# Nanobody design review: a bacterial DUF771 domain-containing protein

Target sequence: MSQTIEINTPLQILIPSHLKVVEIEEYESLKKKDLMGKTWTMENLKDQLKTTDEDWIKEKILYPNRDILDVRNGGFVRYSKGKGNPWKFNALEMAKYLQDNWADIMSD

Starting nanobody, numbered sequentially along the chain: QVQLVESGGGLVQAGGSLRLSCTASGYISKIKSMAWYRQAPGKERELVAAIIGPRYKMYADSVKGRFTISRDNTKNTVSLQMDSLKPEDTAVYYCNAYIRARGSSGDEYFWGQGTQVTVSS

Here is the predicted structure of the unmutated complex.
Amino acid sequence: MSQTIEINTPLQILIPSHLKVVEIEEYESLKKKDLMGKTWTMENLKDQLKTTDEDWIKEKILYPNRDILDVRNGGFVRYSKGKGNPWKFNALEMAKYLQDNWADIMSD
Amino acid sequence: QVQLVESGGGLVQAGGSLRLSCTASGYISKIKSMAWYRQAPGKERELVAAIIGPRYKMYADSVKGRFTISRDNTKNTVSLQMDSLKPEDTAVYYCNAYIRARGSSGDEYFWGQGTQVTVSS
Repeated sequence: MSQTIEINTPLQILIPSHLKVVEIEEYESLKKKDLMGKTWTMENLKDQLKTTDEDWIKEKILYPNRDILDVRNGGFVRYSKGKGNPWKFNALEMAKYLQDNWADIMSD
Repeated sequence: QVQLVESGGGLVQAGGSLRLSCTASGYISKIKSMAWYRQAPGKERELVAAIIGPRYKMYADSVKGRFTISRDNTKNTVSLQMDSLKPEDTAVYYCNAYIRARGSSGDEYFWGQGTQVTVSS
């Protein structure tokens, strides 16, 4: 059971000049717009995951479920075919995928 | 030792609905994804819908807005609710899953036997 303390005087809360208060729906919309239409490369994905281990990314994220993730089947990953055919990812969908599957990706 | 069993297929008139179900059984450590594919006579098998992990869902363009995939992790079951069915949806529907079997060092794809869906005009 929580307790409350009643404050009978006006309160002022200082918002530092480098911060803004926004509605949560506006915040979520801005996050989606930041990624909308953007393409990530392998370097972007490494940066998002804070790793330089490309083989780990391939084994944990890209090769599992390849048939589903492939853009040819409606997915969001353009699989590399070697030199001149780099990896490309739909940024918004990859970000959603990483968020939804973070625990599975990080487990052994 | 892992088996996928589909159910829920049948004959339905255009505009009608069906709900497919697929249950994975056997020595299962983890189900990483479940999906529905379909194959019409004379055509290649195609992905219809998939769920990867707990919530990430994908649909073929031809079924978006009409089909809904859902997963019940407590029963190792995936379902495909098919609404506003069209004659073009007539096919054998296959359940597919990417599974870590108990005692296995790796993950494998497993397939069900398929269930016929026929949509009459």

All structures and binding effects described here are predicted by computation, not measured in a laboratory.

## 1. Arginine 55 to lysine

The binder's Arg55, in CDR2, lies against target Asp100 and forms a salt bridge with it. The substitution is predicted to be harmless. Lysine keeps both interactions, suggesting that either long, positive side chain serves. The starting sequence remains the working design.

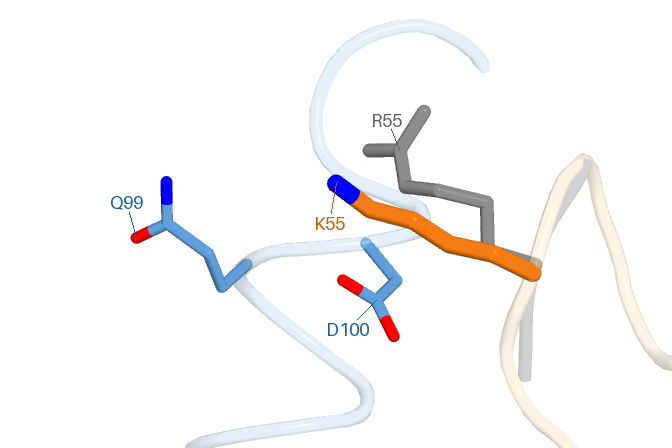
Arginine 55 to lysine near target Gln99 and Asp100, with the old side chain gray, the new one orange and target residues blue. Here and below, any dashes link polar atoms that lie close in one sampled model; a bond that most other predictions lack is treated as absent in the text.

## 2. Tyrosine 109 to threonine

In CDR3, Tyr109 only grazes target Asn65, Arg66 and Asp67. Predicted binding is essentially unchanged, and the mutant is set aside. Threonine makes no lasting contact, so the ring probably contributes little at this stage.

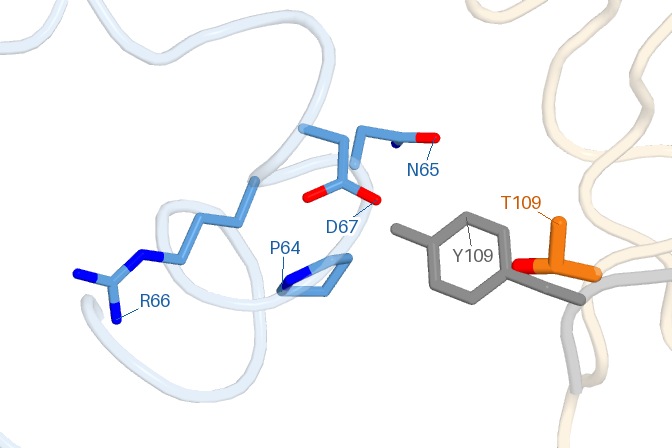
Tyrosine 109 to threonine, with target Pro64, Asn65, Arg66 and Asp67.

## 3. Tyrosine 98 to lysine

Tyr98 of CDR3 rests on target Pro64 and Asn65. This mutant is predicted to bind about as tightly and is not adopted. Lysine hydrogen-bonds to the Pro64 backbone, while binder Ser33 loses its hydrogen bond to Asn65. Gains and losses may cancel.

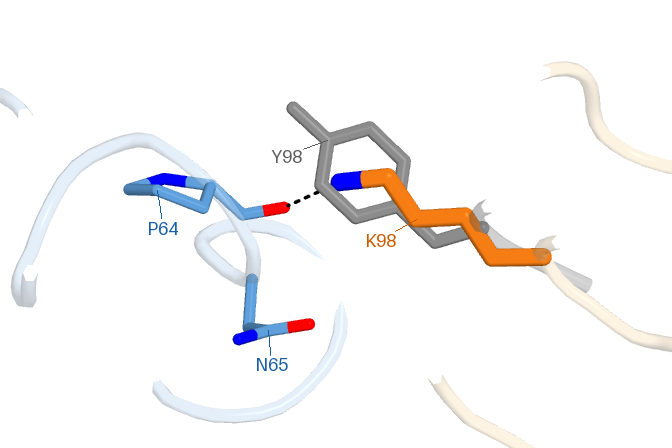
Tyrosine 98 to lysine, with target Pro64 and Asn65.

## 4. Serine 33 to glycine and tyrosine 56 to proline

Ser33 in CDR1 hydrogen-bonds to target Asn65. Tyr56 in CDR2 sits against target Phe76, Lys96, Tyr97 and Asp100 and hydrogen-bonds to Glu93. The pair is predicted to be very harmful and is dropped. No reliable binding arrangement emerges. Proline removes a broad aromatic surface and constrains the backbone, while glycine removes a hydroxyl and adds flexibility; either could be responsible.

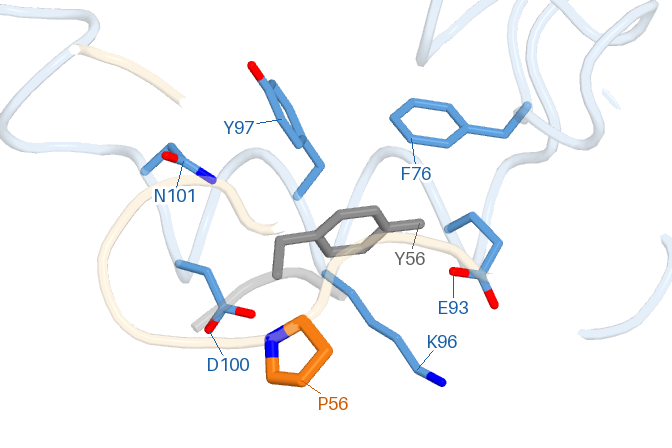
Tyrosine 56 to proline, overlaid on the working design's pose, with target Phe76, Glu93, Lys96, Tyr97, Asp100 and Asn101.

## 5. Proline 54 to methionine

CDR2's Pro54 brushes target Asp100 and Asn101. The substitution is predicted to be harmless, and the working design stands. Methionine finds no stable contact, as might be expected of a nonpolar chain at a polar rim.

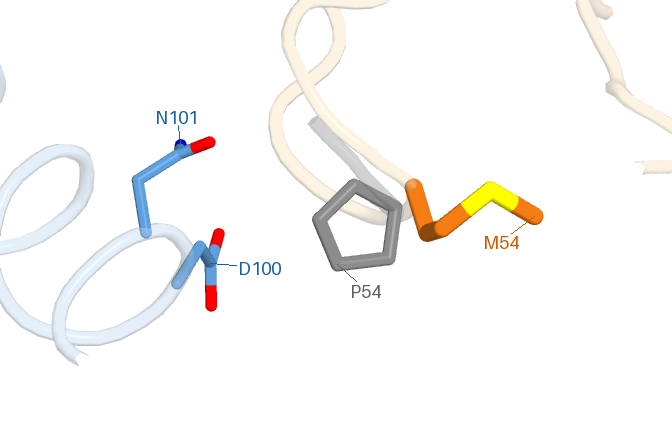
Proline 54 to methionine, with target Asp100 and Asn101.

## 6. Methionine 58 to valine

Met58, in CDR2, leans on target Ile68. The mutant is predicted to bind more tightly and becomes the working design. Valine keeps the Ile68 contact and also meets target Gly74.

Elsewhere, binder Lys32 now touches target Asp104, binder Pro54 settles on Asp100, and binder Tyr37 hydrogen-bonds to Asp67. Binder Tyr56 gives up its contacts with target Glu93 and Lys96. The compact, branched valine may let the nanobody seat itself a little differently around Ile68.

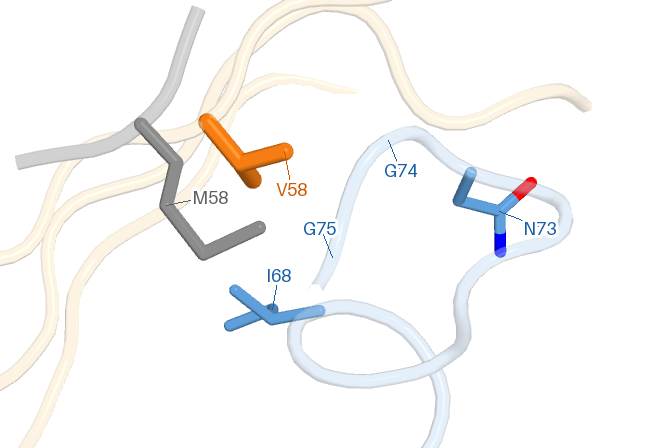
Methionine 58 to valine, with target Ile68, Asn73, Gly74 and Gly75.

## 7. Lysine 30 to asparagine and alanine 50 to leucine

Lys30 in CDR1 forms a salt bridge with target Asp104, and Ala50 in CDR2 touches target Ile68. Much weaker binding is predicted, so neither substitution is kept. The mutant cannot be placed on the target with confidence. Asparagine lacks the charge and leucine may crowd Ile68, but their effects cannot be separated.

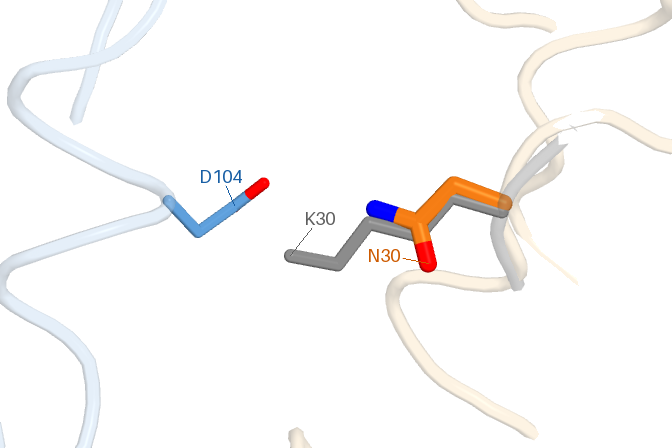
Lysine 30 to asparagine, overlaid on the working design's pose, with target Asp104.

## 8. Arginine 55 to lysine

With Val58 in place, binder Arg55 still lies against target Asp100 in a salt bridge. Lysine is again predicted to be harmless, and arginine stays. The bridge survives, which probably matters most. Binder Tyr56 trades target Leu69 for Glu93 and Lys96, and binder Tyr37 and Pro54 lose their new contacts, with no apparent net effect.

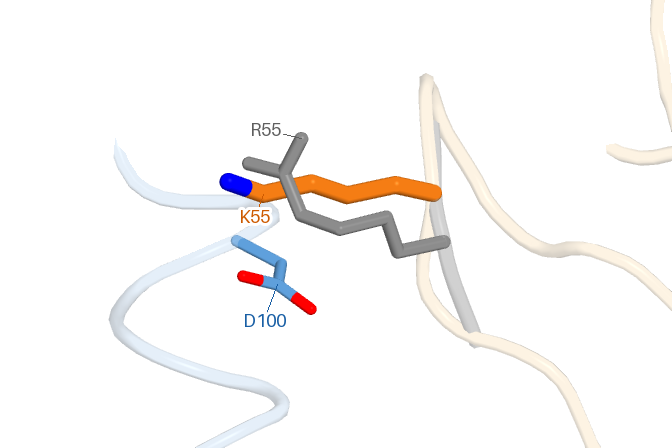
Arginine 55 to lysine, with target Asp100.

## 9. Isoleucine 52 to valine

Ile52 of CDR2 nestles among target Asn65, Ile68, Leu69 and Tyr97. The mutant is predicted to bind more weakly and is rejected. Valine, one carbon smaller, no longer reaches Leu69, and a salt bridge between binder Arg100 and target Asp108 also disappears. This largely hydrophobic pocket seems to need filling completely.

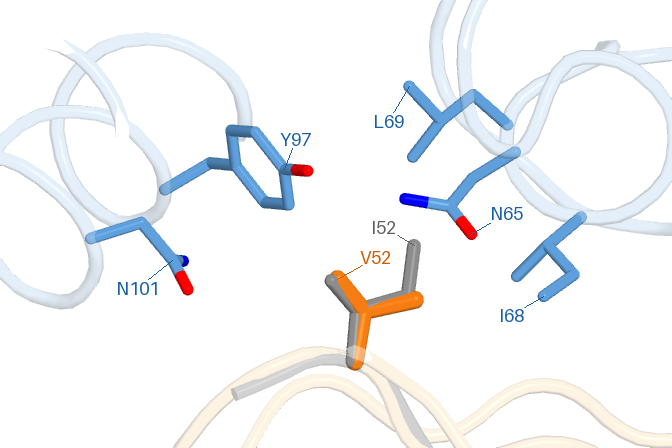
Isoleucine 52 to valine, with target Asn65, Ile68, Leu69, Tyr97 and Asn101.

## 10. Isoleucine 52 to asparagine

The binder's Ile52 occupies that same pocket beside target Ile68 and Leu69. Asparagine is predicted to be very harmful and is discarded. The modelled complex has no dependable orientation. Burying an amide among nonpolar side chains probably costs its hydrogen bonds to water without replacing them.

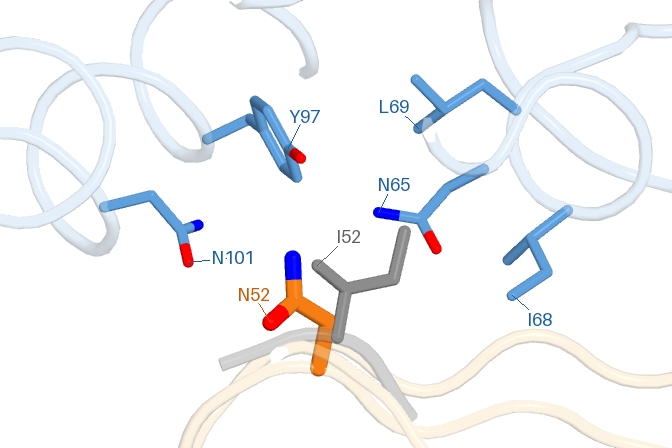
Isoleucine 52 to asparagine, overlaid on the working design's pose, with target Asn65, Ile68, Leu69, Tyr97 and Asn101.

## 11. Proline 54 to glutamate and tyrosine 56 to phenylalanine

In the working design, Pro54 touches target Asp100, and Tyr56 lies against target Leu69, Phe76 and Tyr97. Together the substitutions are predicted to be harmless, and neither is adopted. Glutamate holds no contact, while phenylalanine keeps Phe76 and Tyr97 and exchanges Leu69 for Lys96. Binder Tyr98 leaves target Pro64, and binder Arg100 loses its bridge to target Asp108. The ring at 56 appears to matter more than its hydroxyl, although opposing effects could be hidden in the pair.

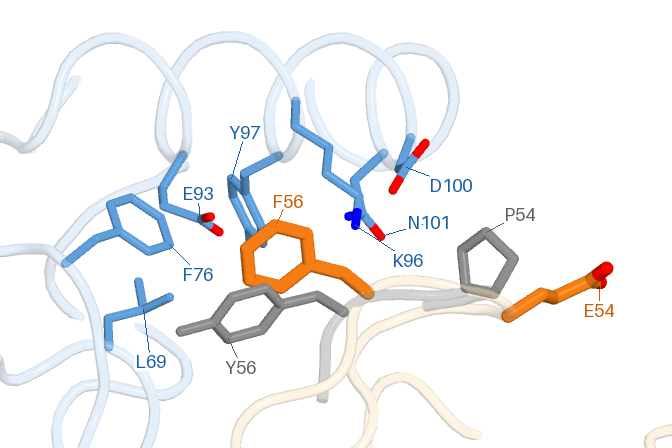
Tyrosine 56 to phenylalanine and proline 54 to glutamate, with target Leu69, Phe76, Glu93, Lys96, Tyr97, Asp100 and Asn101.

## 12. Tyrosine 109 to histidine

Binder Tyr109 now hydrogen-bonds to the backbone of target Asn65. The prediction is that this mutant binds more weakly, so it is left behind. Histidine only skims target Pro64, binder Pro54 loses Asp100, and binder Tyr56 shifts from Leu69 toward Glu93 and Lys96. The lost backbone bond is a plausible cause: tyrosine lacked it when threonine was tolerated here.

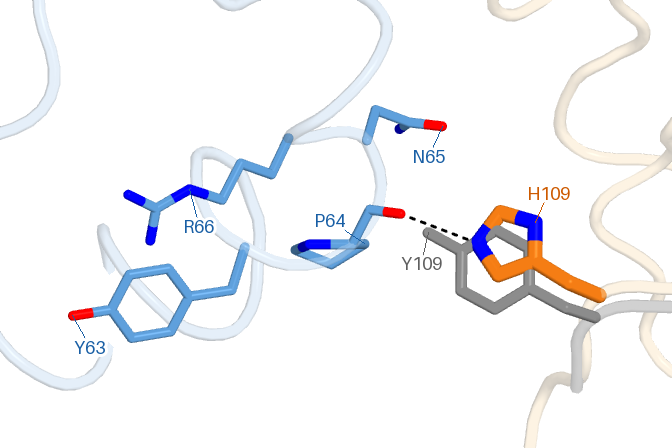
Tyrosine 109 to histidine, with target Tyr63, Pro64, Asn65 and Arg66.

## 13. Isoleucine 52 to glutamine

Binder Ile52 contacts target Asn65, Ile68, Leu69 and Tyr97. With glutamine, the nanobody is predicted to bind far more weakly, and isoleucine stays. No trustworthy complex is obtained. Extra length does not rescue an amide, which suggests that the pocket needs nonpolar character as well as bulk.

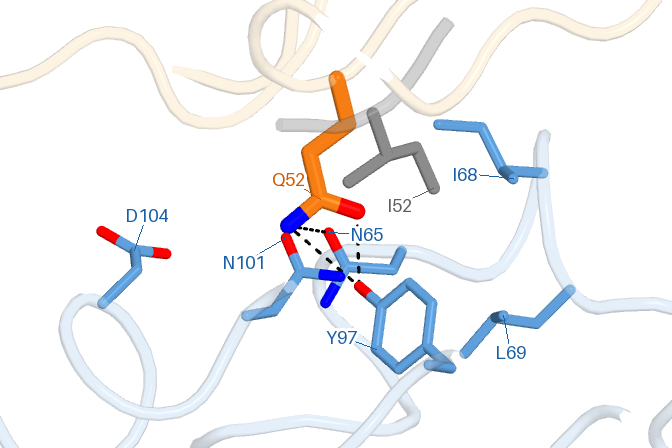
Isoleucine 52 to glutamine, overlaid on the working design's pose, with target Asn65, Ile68, Leu69, Tyr97, Asn101 and Asp104.

## 14. Alanine 50 to proline

The methyl group of binder Ala50 meets target Ile68. Proline is predicted to be very harmful and is not retained. It still touches Ile68, but binder Val58 no longer does, and binder Tyr37 loses its hydrogen bond to target Asp67. Proline may distort the strand that positions these neighbours.

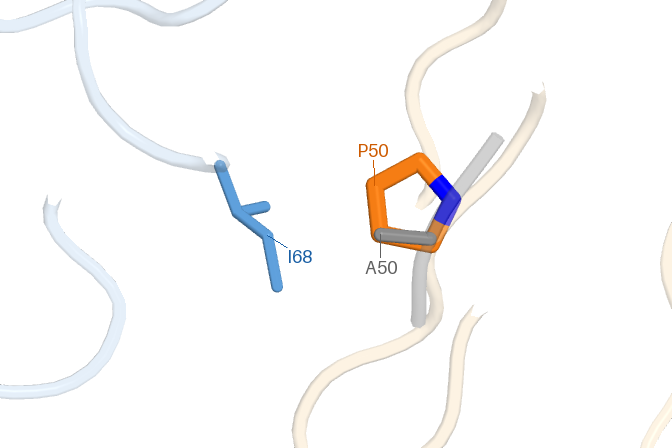
Alanine 50 to proline, with target Ile68.

## 15. Tyrosine 56 to phenylalanine and tyrosine 109 to lysine

Binder Tyr56 rests on target Leu69, Phe76 and Tyr97, while binder Tyr109 hydrogen-bonds to the Asn65 backbone. This combination is predicted to be helpful, and both substitutions enter the working design.

Phe56 lies against target Phe76, Lys96 and Tyr97, and Lys109 forms a salt bridge with target Asp67. Binder Lys32, Pro54 and Arg100 lose their contacts with target Asp104, Asp100 and Asp108, respectively. The new charge pair could more than replace the backbone bond, but neither substitution is tested alone, so the credit belongs to the pair.

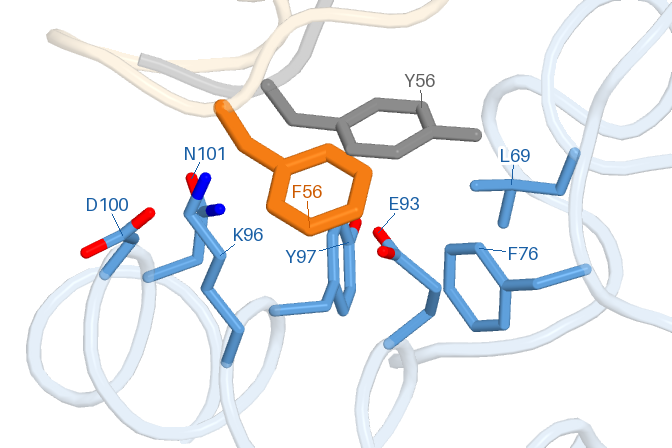
Tyrosine 56 to phenylalanine, with target Leu69, Phe76, Glu93, Lys96, Tyr97, Asp100 and Asn101.

## 16. Alanine 35 to glycine

Ala35 in CDR1 has no consistent contact with the target. Its replacement is predicted to be harmless and is not carried forward. Glycine makes no steady contact either, so the methyl group seems dispensable at the interface.

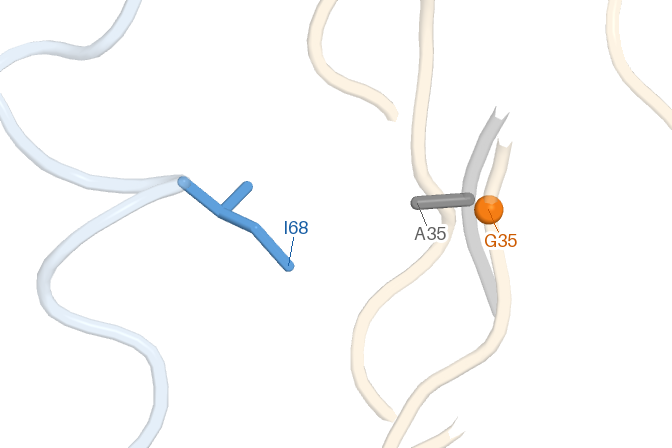
Alanine 35 to glycine, with target Ile68.

## 17. Tyrosine 98 to arginine

Binder Tyr98 now rests on target Pro64. The mutant is predicted to bind more tightly and takes over as the working design. Arginine keeps that packing and hydrogen-bonds to both the Pro64 backbone and target Asn65. Binder Lys32 regains target Asp104, while binder Ser33 and Tyr37 lose their bonds to Asn65 and Asp67.

Arginine's flat, branched tip can probably combine packing and hydrogen bonding better than lysine's single amine. Charge alone seems insufficient, although lysine was tried in an earlier background.

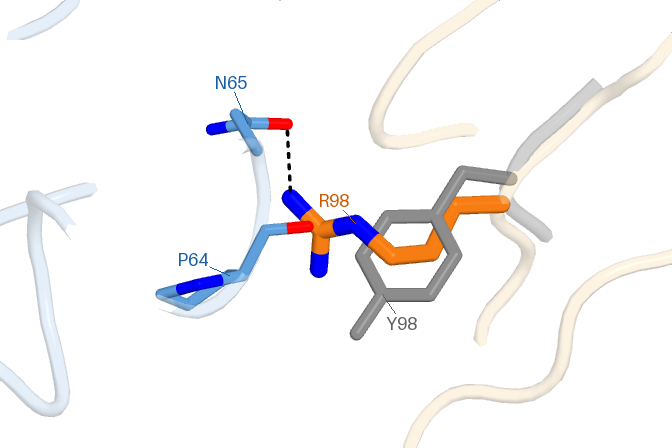
Tyrosine 98 to arginine, with target Pro64 and Asn65.

## The resulting design

The best design carries methionine 58 to valine, tyrosine 56 to phenylalanine, tyrosine 109 to lysine and tyrosine 98 to arginine. It is predicted to bind far more tightly than the starting nanobody, with a confidently modelled interface.

Final sequence: QVQLVESGGGLVQAGGSLRLSCTASGYISKIKSMAWYRQAPGKERELVAAIIGPRFKVYADSVKGRFTISRDNTKNTVSLQMDSLKPEDTAVYYCNARIRARGSSGDEKFWGQGTQVTVSS

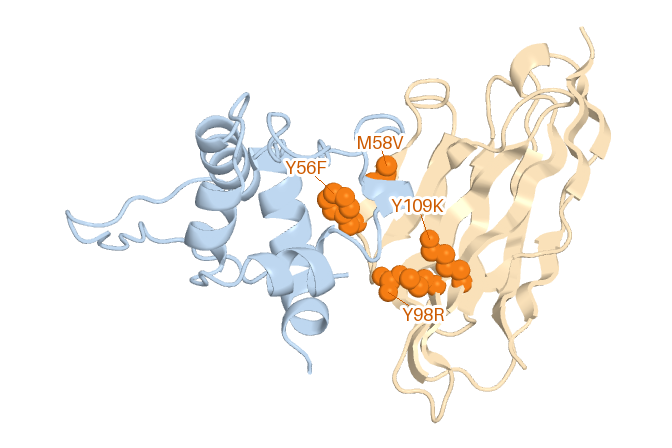
The whole final complex, with the target pale blue, the binder pale orange and side chains that differ from the start as orange spheres.

## What this target wants from a binder

The predictions favor a closely fitted hydrophobic centre. Binder Ile52 fills the pocket at target Ile68, Leu69 and Tyr97, while Ala50, Val58 and framework Leu47 surround Ile68. An aromatic ring at binder position 56 covers target Phe76 and Tyr97, apparently without needing a hydroxyl.

Around that centre, they favor positive side chains facing the target's aspartates: binder Lys30 and Lys32 at Asp104, arginine or lysine 55 at Asp100, and Lys109 at Asp67. Binder Arg98 suits the target's Pro64 and Asn65 loop. Binder positions 35 and 54 appear tolerant of the substitutions tried.

The predictions argue against smaller or polar residues at binder position 52, proline at 50 and histidine at 109. Proline at 56, glycine at 33, leucine at 50 and asparagine at 30 also warrant caution, though each is predicted to be harmful only as part of a pair.